# Redesigning a minibinder against a bacterial nucleotidyltransferase domain protein

The target is a bacterial polymerase beta nucleotidyltransferase domain-containing protein.

Target sequence: MSSDHFDIAGIEKQYTKKILALFKNMPAGTSLILFGSRAKGNYREGSDIDLAIKGSGVTLDQRTQWLAEYENLFLPWKLDLVIYELTESQNLKEHIDRVGKQLLRW

Starting minibinder: MSRAERYLEAQVEAWRRENGGRYPSPQEAADLGDSLLELLRAEGIPEEEIRALLKRLMRWLWEAWKREQQ

All structures and outcomes here are computed predictions, and none has been confirmed by experiment.

1. What does L to I at position 54, in the binder's third helix, do? The mutant is predicted to bind worse than the starting design. L54 rests against the target's F74, and with isoleucine the binder cannot be placed reliably. The two side chains are equal in size, so shape probably matters here.

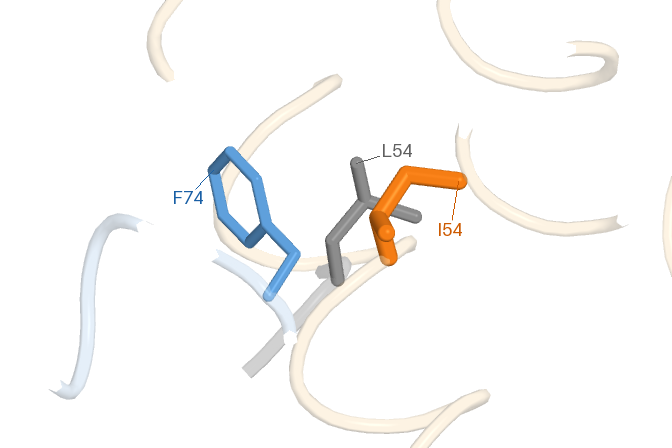
L to I at binder position 54 beside target F74, with the old side chain in gray, the new one in orange and the target in blue. Each close-up shows one of several predicted models, with close polar atoms joined by dashes; some don't hold up in repeat predictions, and the text doesn't count them.

2. How does L to I at position 37, in the second helix, fare? It is predicted to diminish binding. The binder's L37 also touches target F74, and again no dependable complex emerges. Isoleucine branches close to the backbone, which may suit both the helix and the neighboring ring less well.

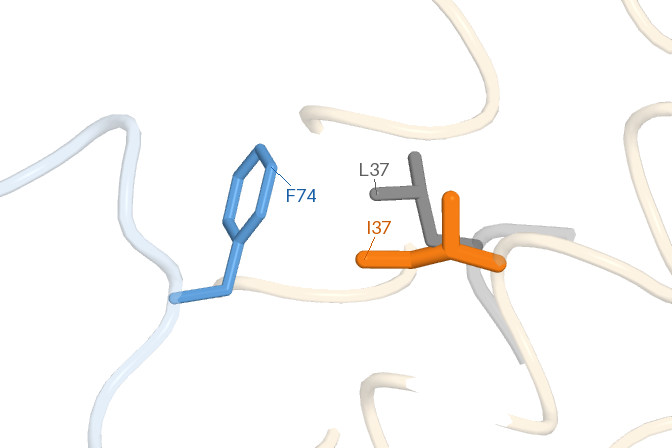
L to I at binder position 37, with target F74.

3. What happens with D to A at position 34? Predicted binding is far worse. From the second helix, D34 forms a hydrogen bond to the target's Y15 and a salt bridge with its K18. Alanine's methyl group can do neither, which plausibly explains why the mutant has no convincing bound position.

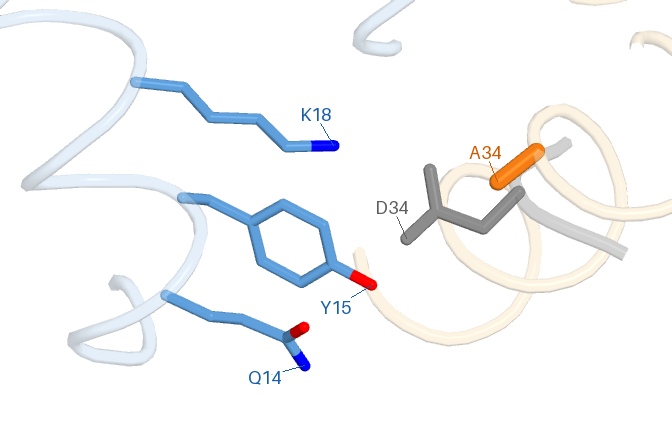
D to A at binder position 34, with target Q14, Y15 and K18.

4. And R to M at position 51, in the third helix? This mutant is predicted to bind worse, so the starting sequence remains the working design. The binder's R51 lies against target F74, while the methionine version docks uncertainly. Methionine keeps a long side chain, but arginine's flat, charged tip may be the better partner for an aromatic ring.

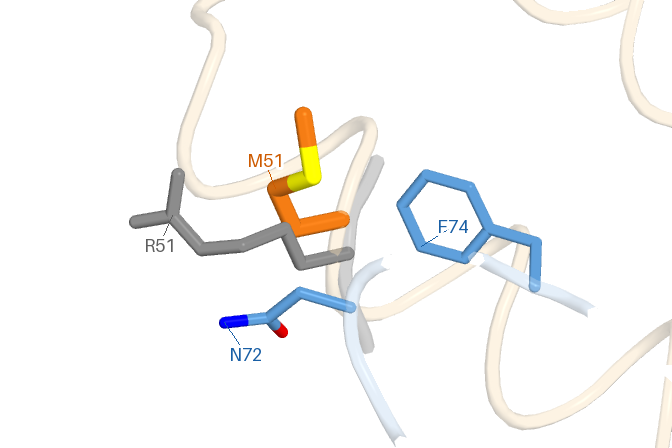
R to M at binder position 51, with target N72 and F74.

5. What comes of W to E at position 60, further along that helix? The replacement is predicted to boost binding and enters the working design. Neither side chain makes lasting contact with the target, although the binder's M58 now reaches target P76. Trading a bulky ring for a charged group may help the helix settle, but the contacts do not establish a cause.

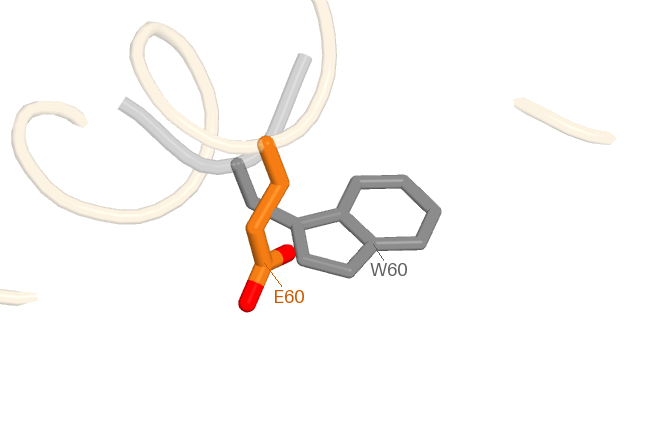
W to E at binder position 60, with no target residue near enough to draw.

6. What is the effect of I to T at position 50? The mutant is predicted to bind far worse than the new working design. I50, in the third helix, has no consistent contact with the target, yet threonine leaves the binder's placement in doubt. A smaller, polar side chain may disturb the binder's own packing.

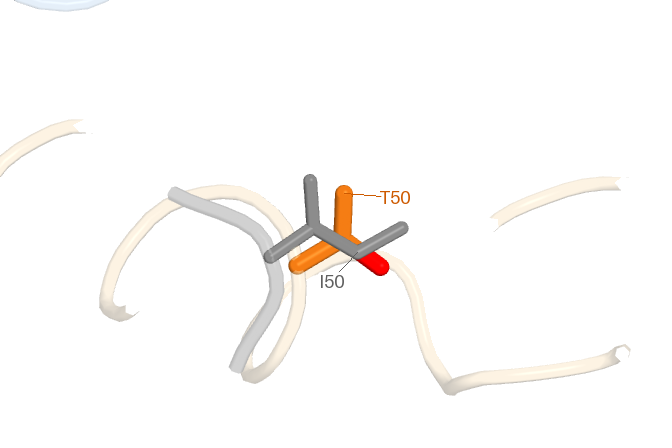
I to T at binder position 50, with no target residue within drawing range.

7. How does K to E at position 55 turn out? It is predicted to diminish binding sharply. K55 reaches from the third helix to the target's E71, and the mutant yields no trustworthy complex. Reversing the charge would put two carboxylates close together, making repulsion a likely cause.

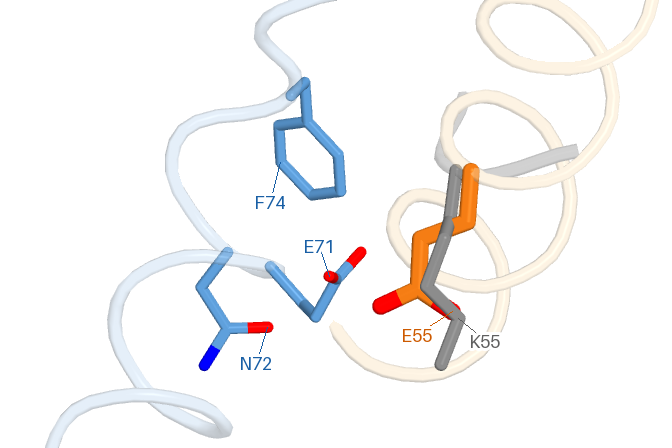
K to E at binder position 55, with target E71, N72 and F74.

8. What about Q to R at position 27, early in the second helix? Predicted binding is much worse. The binder's Q27 leans on target E12 and hydrogen-bonds to it. Arginine might seem a natural partner for that glutamate, but the mutant finds no clear docking position. Its longer side chain may simply not fit.

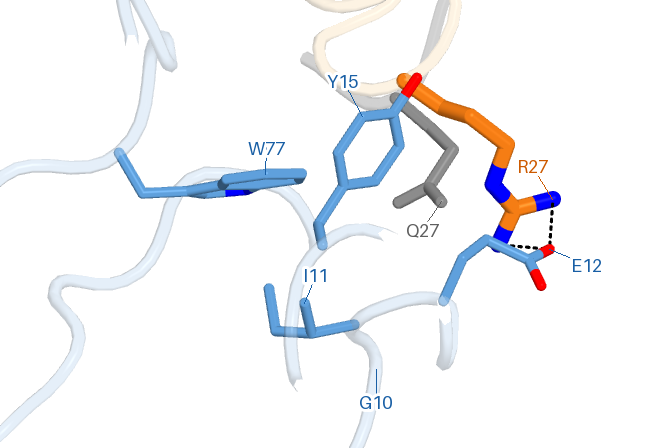
Q to R at binder position 27, with target G10, I11, E12, Y15 and W77.

9. What does Q to N at position 27 do? This mutant is predicted to bind far better and becomes the working design. Asparagine hydrogen-bonds to the backbone of target G10 and E12 and nestles against E12 and W77. One carbon shorter than glutamine, it seems to hold its amide at a better distance from that loop. Elsewhere, binder W62 gains contact with target G46, and binder D31 is no longer near the like-charged target E12. Binder A30 and D31 each give up a hydrogen bond to target Y15, apparently an affordable loss.

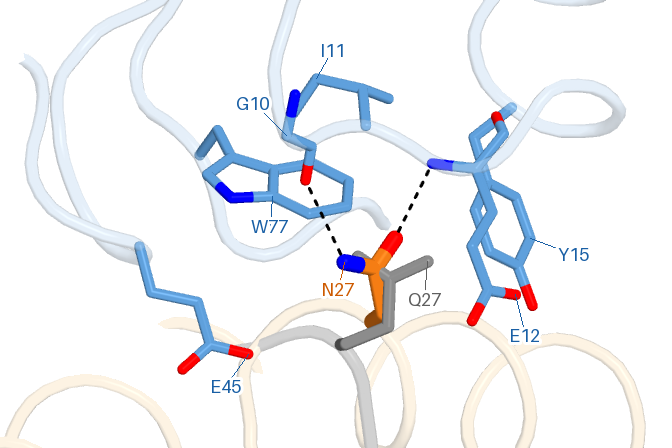
Q to N at binder position 27, with target G10, I11, E12, Y15, E45 and W77.

10. With N27 in the binder, how does I to T at position 50 fare? It is predicted to bind worse, though the drop is smaller than before. The complex now keeps a defined arrangement, in which neither isoleucine nor threonine steadily touches the target. The contacts leave the loss unexplained, and a role within the binder's fold remains plausible.

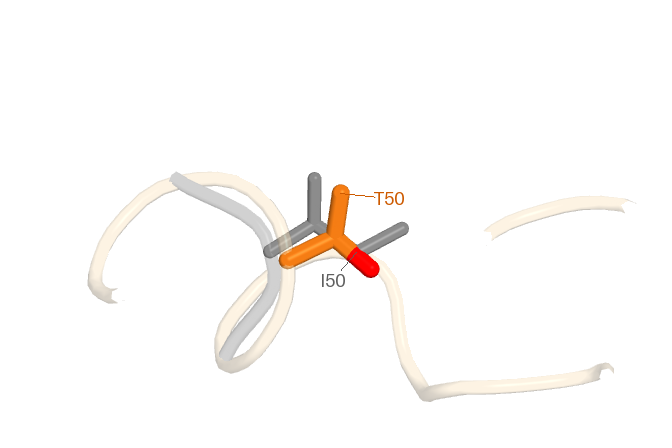
I to T at position 50 of the binder carrying N27, with no target residue close enough to show.

11. What follows from P to A at position 26, at the start of the second helix? The replacement is predicted to diminish binding greatly. Like proline, alanine touches the target's E45 and W77, and it adds a backbone hydrogen bond to E45. Binder S25 and W62 also gain contacts with that glutamate. However, binder A29 and W62 lose touch with target P76, and W62 loses its hydrogen bond to the backbone of target G46. Proline's rigid ring may help set the angle at which the binder meets these loops.

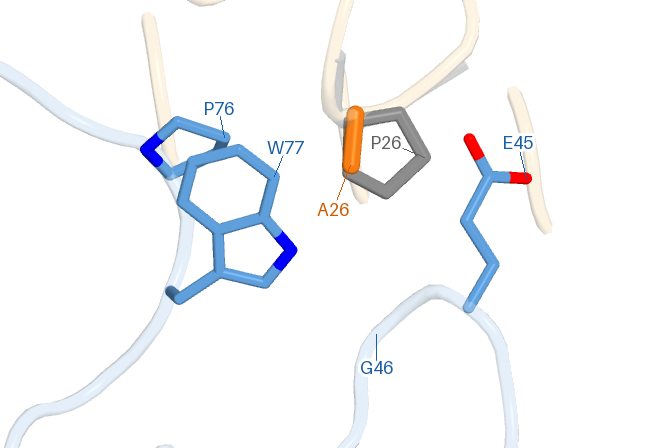
P to A at binder position 26, with target E45, G46, P76 and W77.

12. How does L to F at position 54 compare with the working design? It is predicted to bind far worse. Phenylalanine still meets target F74, and binder I50 now does too, but binder A29 comes away from target P76. The larger ring may shift the binder out of register. Together with the isoleucine result, this suggests that the site prefers leucine's particular shape.

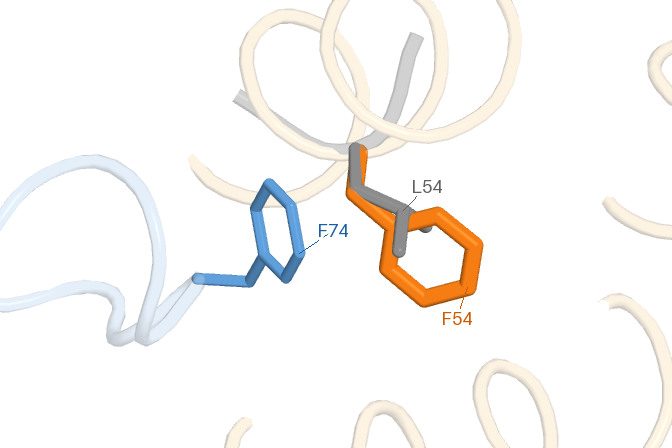
L to F at binder position 54, with target F74.

13. What happens with A to K at position 30, in the second helix? Predicted binding falls steeply. The binder's A30 tucks against the target's Y15 and W77, whereas the lysine mutant has no reliable placement. A spot that fits a methyl group against two aromatic rings probably has little room for a long, charged chain.

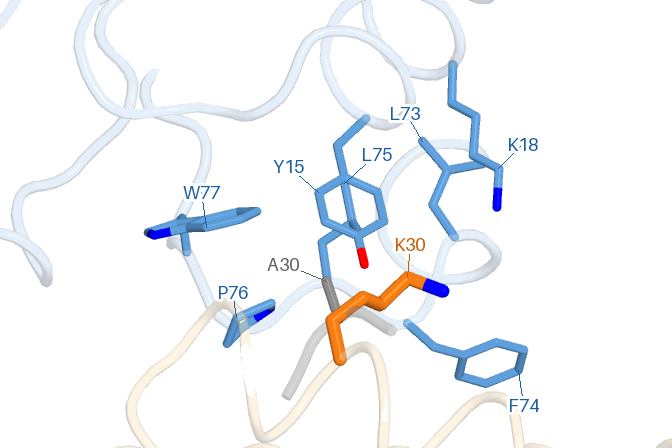
A to K at binder position 30, with target Y15, K18 and L73 through W77.

14. And W to L at position 62, in the third helix? This replacement is predicted to boost binding and is carried forward. Tryptophan touches target G46 and P76 and hydrogen-bonds to the G46 backbone. Leucine keeps only the P76 contact, and binder W65 also lets go of G46. These losses do not explain the gain, though a compact nonpolar side chain may sit more comfortably on the proline ring.

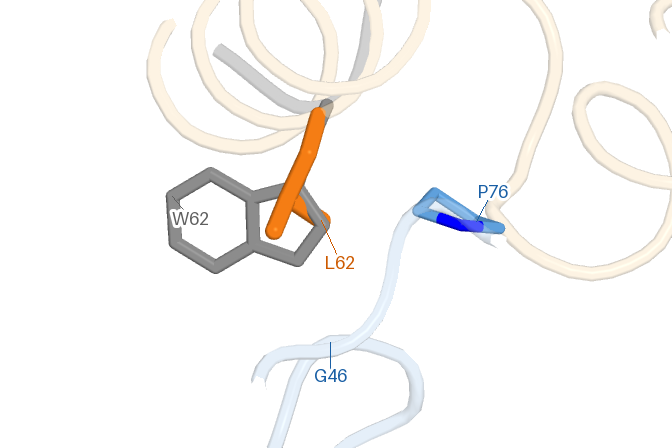
W to L at binder position 62, with target G46 and P76.

15. What does L to E at position 62 then do? The mutant is predicted to bind far worse. Leucine sits against target P76, while glutamate only grazes G46 and P76. Both tryptophan and leucine offer this patch a nonpolar surface, and a carboxylate probably prefers to stay in water.

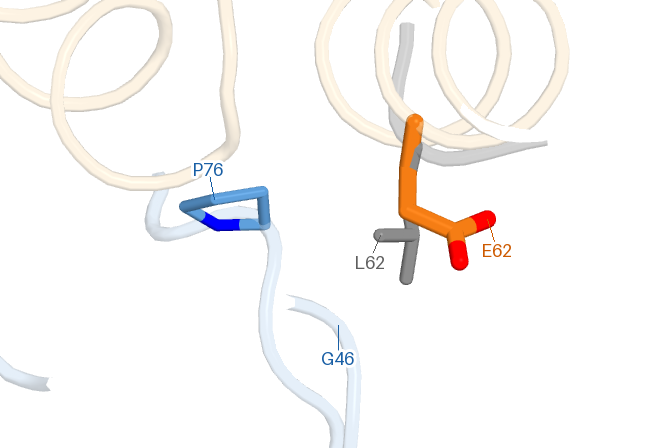
L to E at binder position 62, with target G46 and P76.

16. How does P to W at position 26 turn out? It is predicted to diminish binding severely. Tryptophan retains proline's contacts with target E45 and W77, extends to G46 and P76, and adds a backbone hydrogen bond to E45. Binder A30 also reaches target P76. The wider contact does not account for the drop, which may instead reflect the loss of proline's constraint on the backbone.

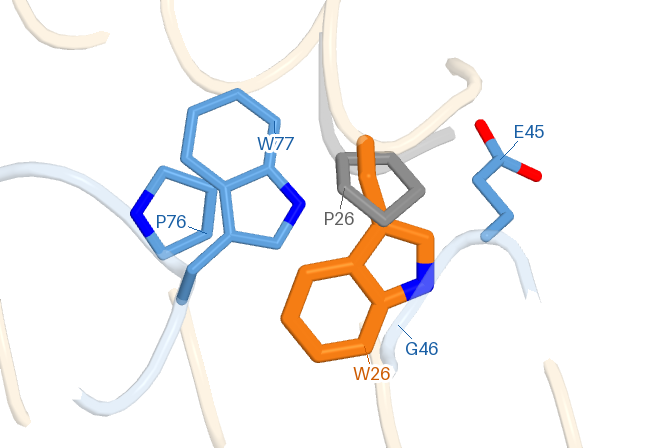
P to W at binder position 26, with target E45, G46, P76 and W77.

17. What about P to V at position 26? Predicted binding is far worse, and the working design keeps its proline. Valine touches the same target residues as tryptophan and makes the same backbone hydrogen bond. Binder N27 trades its bond to the target E12 backbone for one to E45, and binder D31 moves near the like-charged E12. Target P76 gains binder A30 but loses L62. Since small, medium and large replacements all fare badly, proline's ring seems to matter more than its size.

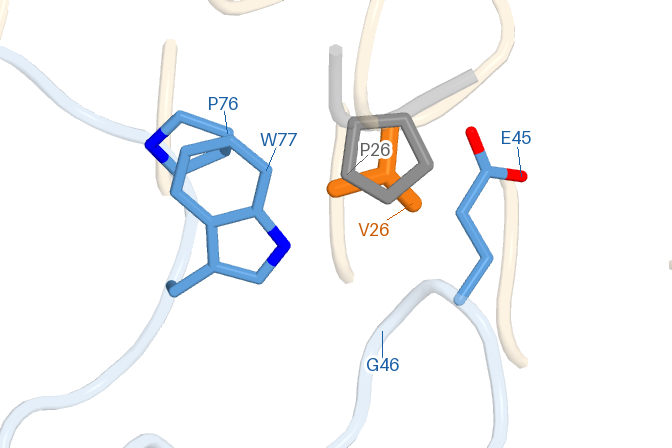
P to V at binder position 26, with target E45, G46, P76 and W77.

The best design overall carries Q to N at position 27, W to E at position 60 and W to L at position 62. It is predicted to bind far better than the start, and its interface is modelled with confidence.

Final minibinder: MSRAERYLEAQVEAWRRENGGRYPSPNEAADLGDSLLELLRAEGIPEEEIRALLKRLMRELLEAWKREQQ

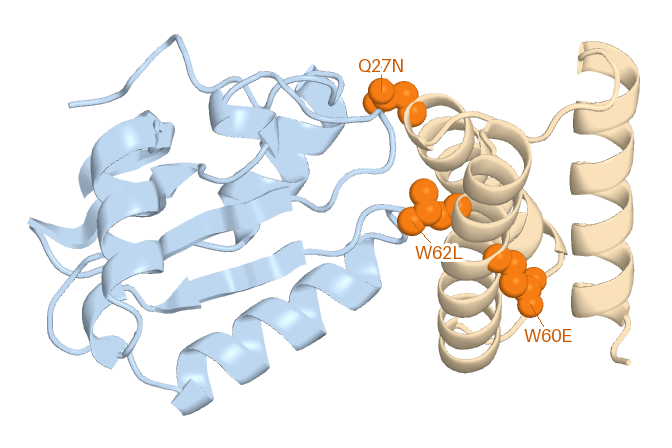
The whole final complex, with the target in pale blue, the binder in pale orange and the side chains that differ from the start as orange spheres.

On the binder's second helix, the predictions favor compact, closely fitted side chains. These are proline at 26 against target E45 and W77, asparagine at 27 for the backbone of target G10 and E12, and alanine at 30 against target Y15 and W77. Aspartate at 34 supplies a negative charge to pair with target K18.

Around the target's F74, the predictions favor binder leucines at 37 and 54, arginine at 51, and lysine at 55, which also meets target E71. Target P76 is best matched by leucine among the residues tried at binder position 62. Binder A29 and M58 touch that proline too, though neither is varied here. Away from the interface, the binder does better in the predictions with isoleucine at 50 and glutamate at 60.

The binder changes they disfavor are removing proline at 26, placing long charged chains at 27 or 30, dropping the charge at 34 or 51, and introducing an acid at 55 or 62. They also argue against isoleucine at 37 or 54 and phenylalanine at 54, where being hydrophobic does not appear to be enough without a matching shape.